# Shaping a nanobody against a LuxR-family regulator

The surface this nanobody covers is mostly helical, with exposed leucines, isoleucines and a valine lying among charged and polar side chains. It belongs to a two-component transcriptional regulator of the LuxR family from Bacteroidota, and the sequence may represent just one domain.

Target: MKRIIIADDHSFIRLGIIQILKDEYPTVEITEVGDGESLIKTVIQQDFDLVITDLEMPGRSGLDALVQIKLIKPSLPVLVLSIYTEELYAVRVLKAGASG

Starting nanobody: QVQLQESGGGLVQPGGSLRLSCAASGRIFGVRSASWFRQAPGKEREFVATAFVSDGITFYADSVQGRFTVSRDNAKNTVYLQMNSLKPEDTAVYYCAITRGYTPFLAYVYWGQGTQVTVSS

Co-folded model of the target and the binder:
């Protein structure tokens, strides 16, 4: 069973992503959060197979949230959403870091 | 090359307290967060606590919530972990980690060398 957390403050974008995920993984468990602080807290408390997040959330820098999640759980994949296209991107953070 | 060194570890009885410190050998500009991790023998490294620089918000693993406090002294550029009500399961090597932001998509993490904490009667 796949466990996915989605962090995005745009409800209609989240609904679209959830539908795509359920089509691909019918038994998926999806957790939704609306800000970076909630994302970090939930990832600390629960295990997930994938994080899907945008970088433009209220409260906390998306980069800070992303970096902290990778520090806490280095093996947890993070998919960053781009708001500059209509297409869903599978974009990992471009950085010097953990998995080379 | 910046190096981090933890100190303040040692042997303590259950219920006791320790205060860990983490100092950098040089200047680290643009610090975003300071974190503590621990690794017990035969186990994977696990998250303990984080403090963010910009807003001072902290996060804790459930196993240490209410017992441990992470803090930072900006003037000394030093990170602390106050550990109270210690239990045998807190026995581990404790590591500090400091992150710095470079660009919106690039961050660096500096790791300490570790300090042993042993909780036993």

Numbering runs sequentially along each chain and follows no antibody scheme. Every structure here is modeled, and every verdict on binding is a prediction from a computed interface score, with nothing measured.

In the starting model, the binder's framework residues Phe37, Phe47 and Trp111 cover the target's Ile44, Leu71 and Ile72. From CDR2, Phe52 lies against the target's Ile40, Arg60, Asp64 and Gln68, and Phe59 against Glu37, Ile40, Lys41 and Ile44. The binder's Arg32 and Asp55 form salt bridges with Asp64 and Arg60, respectively, while its Ser33, Ser35 and Thr50 hydrogen-bond to Gln68.

All mutations are in the binder. Each variant is built on and compared with the current lead, the best design so far.

## The rim of the interface

F29D, in CDR1, is superior to the starting design by the score. Neither phenylalanine nor aspartate makes a lasting contact with the target here, so the contacts do not explain the gain. This variant becomes the current lead.

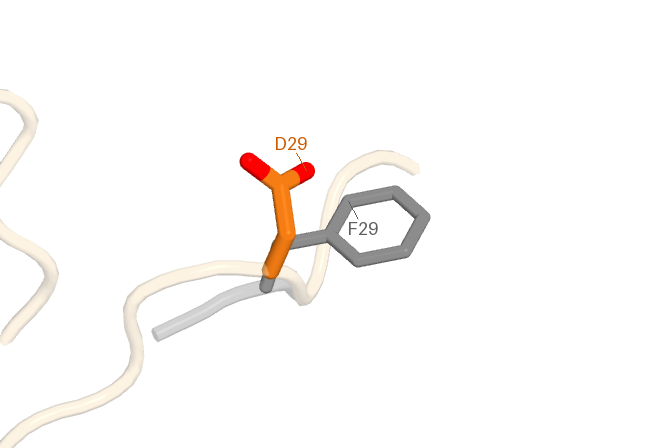
F29D, with no target residue near enough to draw; close-ups show the old side chain in gray, the new in orange and target residues in blue. These views use one predicted model apiece and draw its polar contacts as dashes; some don't hold up in repeat predictions, and the text doesn't count them.

I57K/P104R/F105H scores about level with the current lead and is not kept. In CDR2, Lys57 preserves isoleucine's packing on the target's Glu37 and adds a salt bridge. In CDR3, Pro104 and Phe105 rest on the target's Leu63 and Arg92, whereas Arg104 only grazes Leu55 and Leu63, and His105 only grazes Lys95. The new ion pair may offset the lost packing, or neither may matter much.

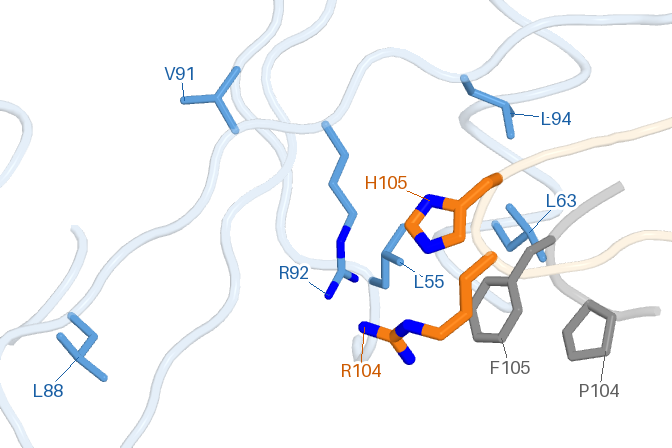
P104R and F105H, with target residues including Leu55, Leu63 and Arg92.

With P104V, the score is essentially unchanged, and proline stays. Valine merely brushes the target's Leu63, where proline sits against it, suggesting that this contact contributes little.

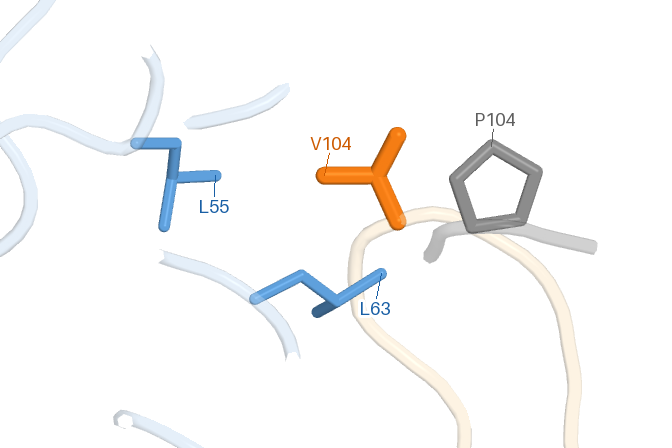
P104V beside the target's Leu55 and Leu63, with the old binder overlaid on the new pose.

## The hydrophobic contacts

F52R/F105D/A107E is far inferior by the score, and no reliable bound pose emerges. Three hydrophobic side chains become charged: Phe52 in its niche beside the target's Ile40 and Arg60, Phe105 against Arg92, and Ala107 against Val67. Burying charge is costly, which could explain the result, but no single mutation can be blamed.

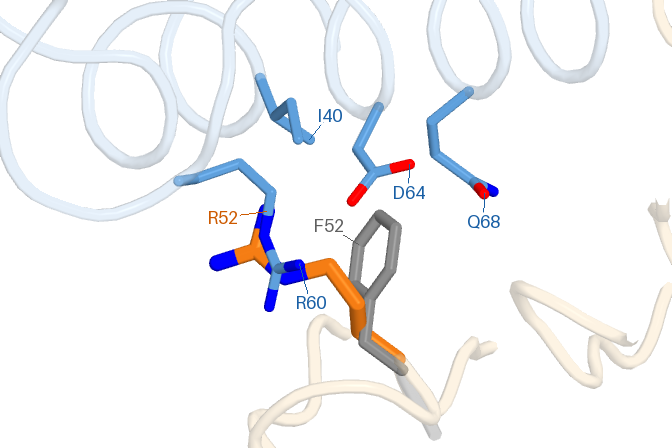
F52R among the target's Ile40, Arg60, Asp64 and Gln68, with the variant overlaid on the earlier pose.

The score also puts F52L/F59H/P104L far below the current lead, with the placement of the binder left uncertain. Besides changing Pro104 near the target's Leu63, it replaces both CDR2 phenylalanines that flank Ile40. Leucine lacks the flat ring, and histidine is smaller and more polar, so a loss of hydrophobic coverage is a plausible cause.

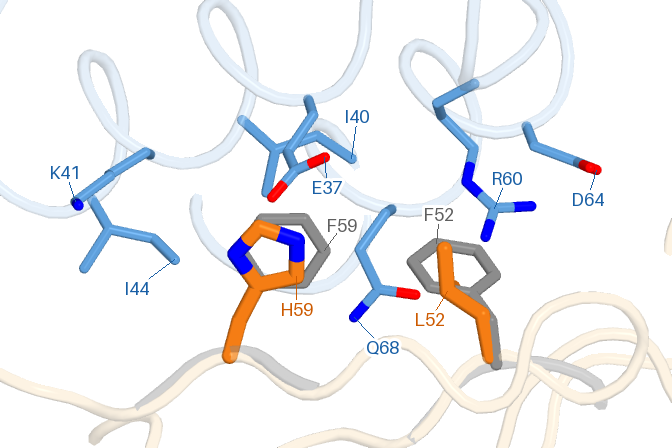
F52L and F59H overlaid on the earlier pose, with target residues including Ile40, Ile44, Arg60 and Gln68.

V109T, in CDR3, proves inferior by the score. Threonine still packs against the target's Leu71, as valine does, but the binder's Ser33 loses its hydrogen bond to Gln68 and its Ala107 leaves Val67. The two side chains have nearly the same shape, so the likely problem is a hydroxyl replacing a methyl beside a hydrophobic patch.

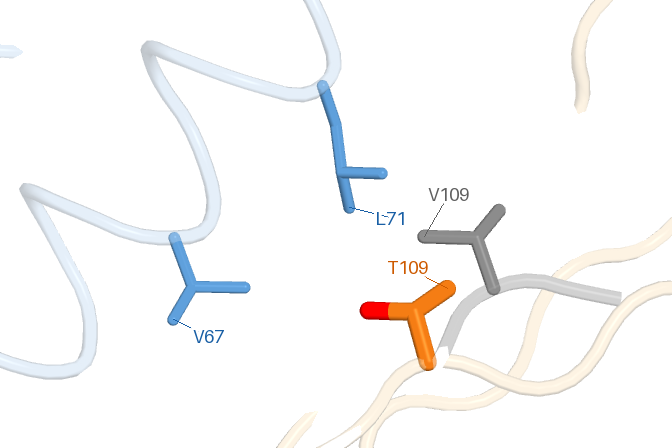
V109T beside the target's Val67 and Leu71.

## Around the target's Arg60, Asp64 and Gln68

S33T/S54D/L106H is superior by the score and takes over as the current lead. In CDR1, Thr33 retains serine's hydrogen bond to the target's Gln68 and adds packing, although the binder's Thr50 stops packing there. In CDR2, Ser54 hardly reaches the target's Arg60, but Asp54 forms a salt bridge with it, despite lying near the negative Asp64. Position 106 in CDR3 has no persistent contact before or after.

Elsewhere, the binder's Tyr102 gains packing on the target's Leu63 and a hydrogen bond to Asp64, while its Arg32 comes near the like-charged Arg60. The new contacts appear to outweigh the repulsions, though the credit belongs to the three mutations as a set.

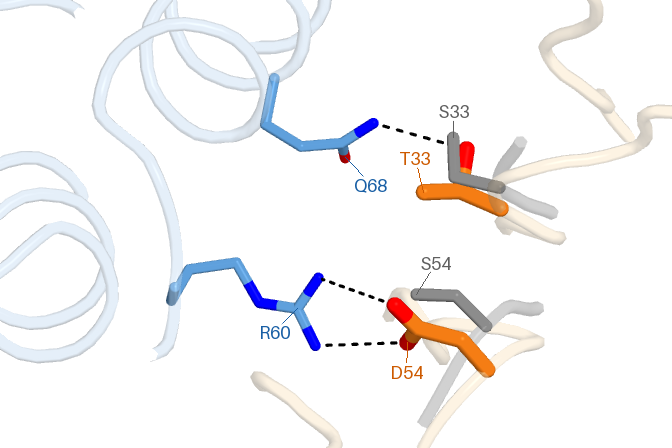
S33T and S54D with the target's Gln68 and Arg60.

For R32H/S35G/F52M, the score is far inferior and the model settles on no dependable pose. Histidine, mostly neutral, is a poor substitute for Arg32 in the salt bridge to the target's Asp64. Glycine removes the CDR1 serine that now lightly touches Gln68 and Leu71, and methionine replaces the rigid Phe52 ring with a flexible chain. Any of these could contribute.

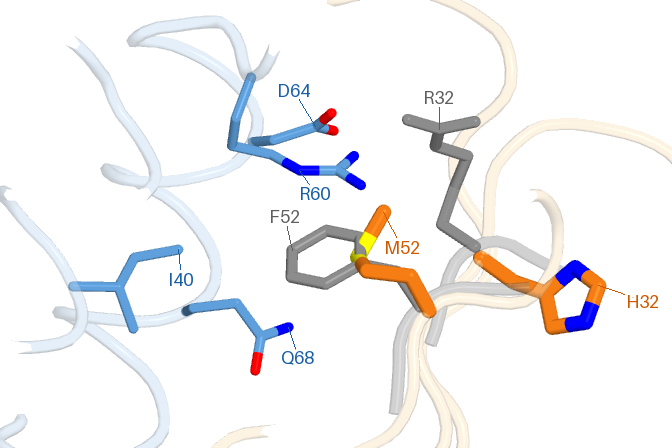
R32H and F52M overlaid on the earlier pose, with the target's Ile40, Arg60, Asp64 and Gln68.

F52H alone is far inferior by the score, again without a trustworthy pose. This isolates position 52: even another aromatic ring fails to replace phenylalanine. The target's Ile40, together with the carbon-rich stems of Arg60, Asp64 and Gln68, seems to need a broad, nonpolar face. That reading also fits the variants carrying arginine, leucine or methionine here.

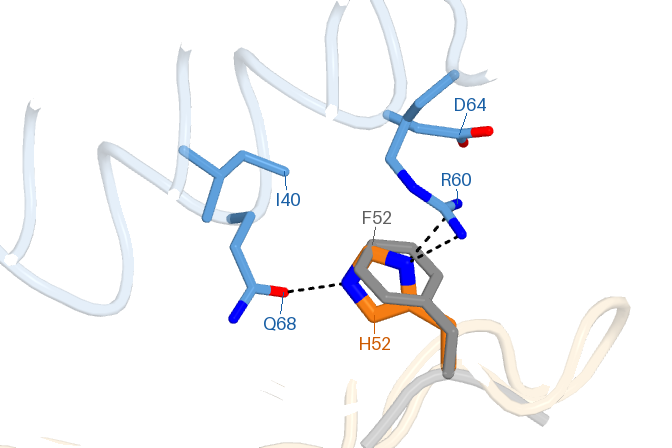
F52H with the target's Ile40, Arg60, Asp64 and Gln68.

The CDR3 mutation Y102E yields a design inferior by the score. Tyrosine lies across the target's Leu63, Asp64 and Val67 and hydrogen-bonds to Asp64, whereas glutamate holds no stable contact. It has no ring to cover the hydrophobic residues, and Asp64 probably repels it. New packing of the binder's Thr50 on Gln68 and Phe105 on Leu55 does not make up the difference.

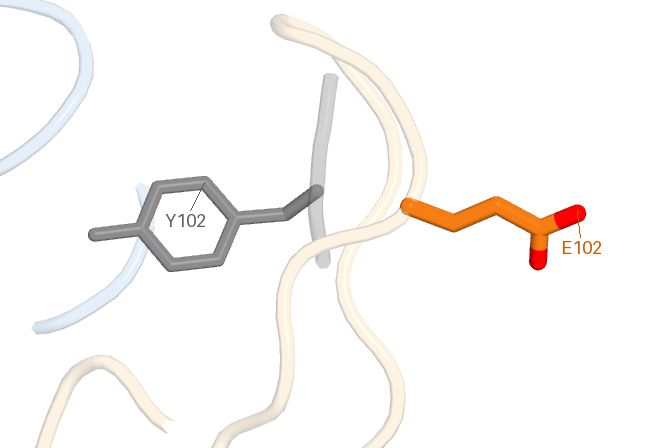
Y102E, with the old binder overlaid on the new pose and no target residue near enough to draw.

By the score, R32Y/T33D/I57V is far inferior, and its binding mode cannot be assigned with confidence. It removes the Arg32 salt bridge to the target's Asp64, puts a negative charge where Thr33 meets Gln68, and shortens Ile57 beside Glu37. The two CDR1 mutations make the loop more negative near an acidic target residue, a possible cause that this combination cannot establish.

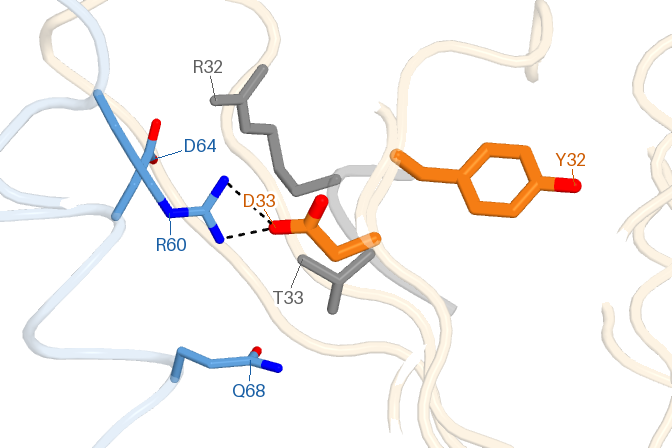
R32Y and T33D with the target's Arg60, Asp64 and Gln68.

D55N/T99S/Y102V retains a pose but is far inferior by the score. In CDR2, Asn55 trades aspartate's salt bridge to the target's Arg60 for hydrogen bonds to Glu37 and Arg60. In CDR3, Ser99 keeps threonine's faint contacts with Val67 and Gln68 but not Leu71, and Val102 keeps none of tyrosine's contacts. Losing the tyrosine and an ion pair together probably accounts for much of the drop.

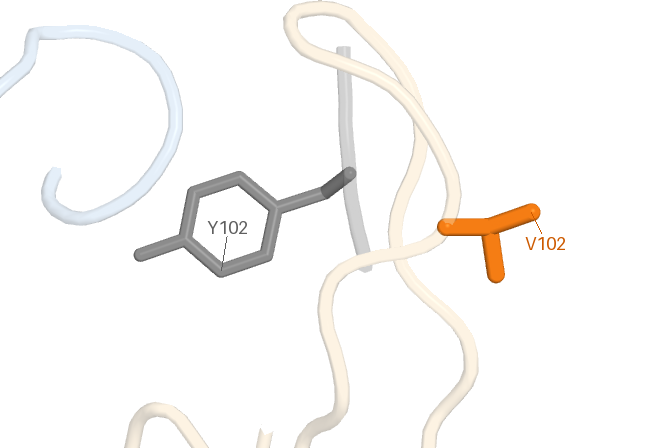
Y102V, with the old binder overlaid on the new pose and no target residue near enough to draw.

T33Y leaves the design far inferior by the score. Like threonine, tyrosine packs on the target's Gln68, and it hydrogen-bonds to that residue's backbone. However, the binder's Phe52 loses its packing on both Asp64 and Gln68. The bulky ring apparently disturbs its neighbor in a space that accommodates serine or threonine, so a mutation can keep its own contacts and still cost others.

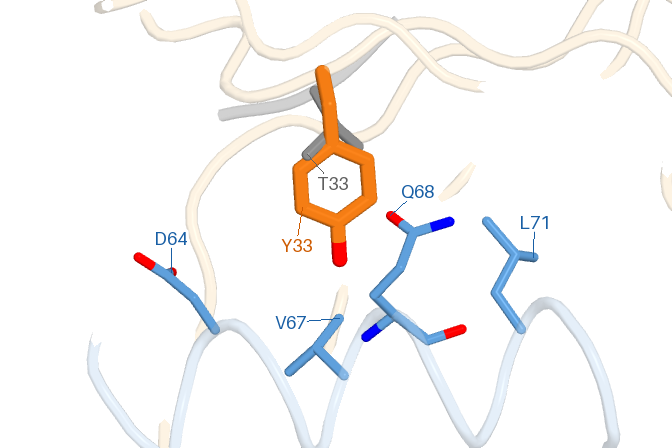
T33Y among the target's Asp64, Val67, Gln68 and Leu71.

## CDR3 beside the target's Val67 and Leu71

S35D/T99L/P104S comes out far inferior by the score, with no convincing pose. All three original residues touch the target only lightly: Ser35 at Gln68 and Leu71, Thr99 at Val67, Gln68 and Leu71, and Pro104 at Leu55 and Leu63. Those contacts alone do not explain so large a loss. There may be little room for a charge at 35 or a longer side chain at 99.

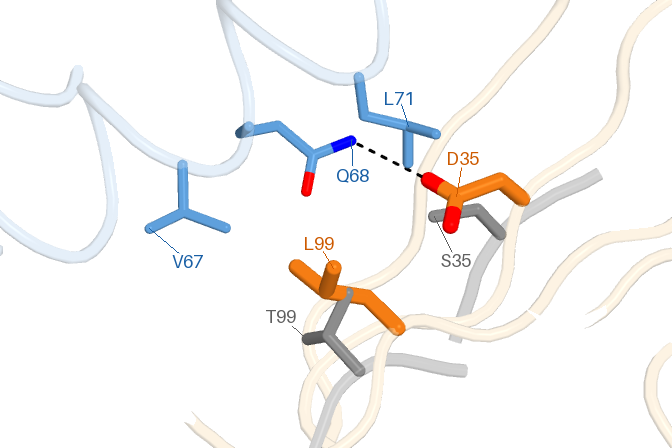
S35D and T99L with the target's Val67, Gln68 and Leu71.

The score rates I57T/T99V/G101D superior, making it the current lead. Thr57 only skims the target's Glu37 and Arg60, where isoleucine packs on Glu37. Val99 makes the same light contacts as threonine, position 101 stays clear of the target, and the binder's Ala107 loses its packing on Val67. The contacts offer no clear explanation. Valine may suit the hydrophobic neighborhood of Val67 and Leu71, but its effect is not isolated.

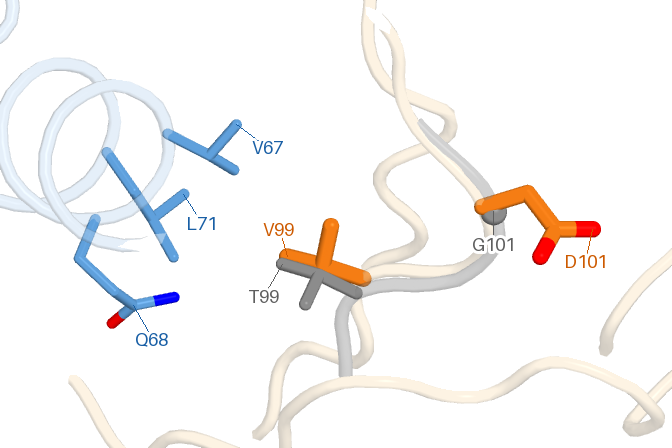
T99V and G101D, with the target's Val67, Gln68 and Leu71.

F59W/V99K/V109I is far inferior by the score and has no well-defined pose. It enlarges the Phe59 ring that covers the target's Ile40 and Ile44, introduces a long, charged side chain near Val67 and Leu71, and lengthens Val109, which just touches Leu71. Crowding or a buried charge could be responsible.

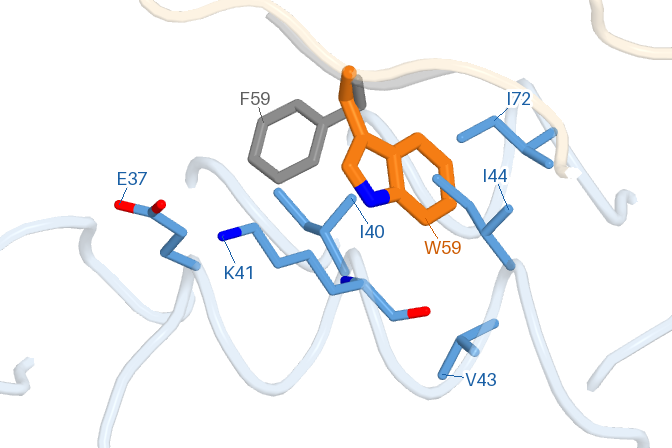
F59W overlaid on the earlier pose, with target residues including Glu37, Ile40, Lys41 and Ile44.

## What the target asks of a binder

The best design overall carries F29D/S33T/S54D/I57T/T99V/G101D/L106H. It is far superior to the start by the score, and its interface is predicted with confidence.

Final nanobody: QVQLQESGGGLVQPGGSLRLSCAASGRIDGVRTASWFRQAPGKEREFVATAFVDDGTTFYADSVQGRFTVSRDNAKNTVYLQMNSLKPEDTAVYYCAIVRDYTPFHAYVYWGQGTQVTVSS

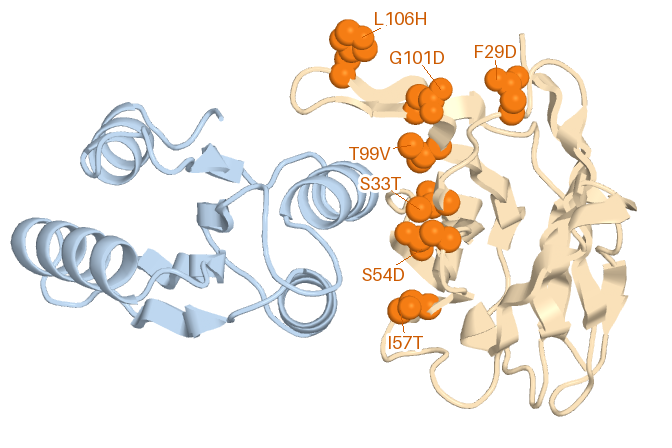
The final complex, with the target in pale blue, the binder in pale orange and side chains that differ from the start as orange spheres.

The predictions favor broad hydrophobic coverage of the target's helices. The clearest case is phenylalanine at binder position 52, against Ile40 and its polar neighbors. Tyrosine at 102 suits the mixed surface of Leu63, Asp64 and Val67, offering both a ring and a hydroxyl. Phe59 also carries extensive contacts, though it is only ever changed alongside other residues. The framework's Phe37, Phe47 and Trp111 cover Ile44, Leu71 and Ile72 and remain untested.

Around these rings, the favored designs match the target's polar groups: Arg32 pairs with Asp64, Asp54 and Asp55 pair with Arg60, and the small hydroxyl side chains of Thr33 and Thr50 hydrogen-bond to Gln68. Valine is favored over threonine at 109, and the best design also has valine at 99. Binder positions 57 and 104 appear more tolerant.

The predictions argue against replacing the ring at 52, adding bulk at 33, putting an acid at 102 or adding polarity at 109. With less certainty, since the evidence comes from combined mutations, they also disfavor removing the salt bridges and placing charges next to the target's Val67 and Leu71.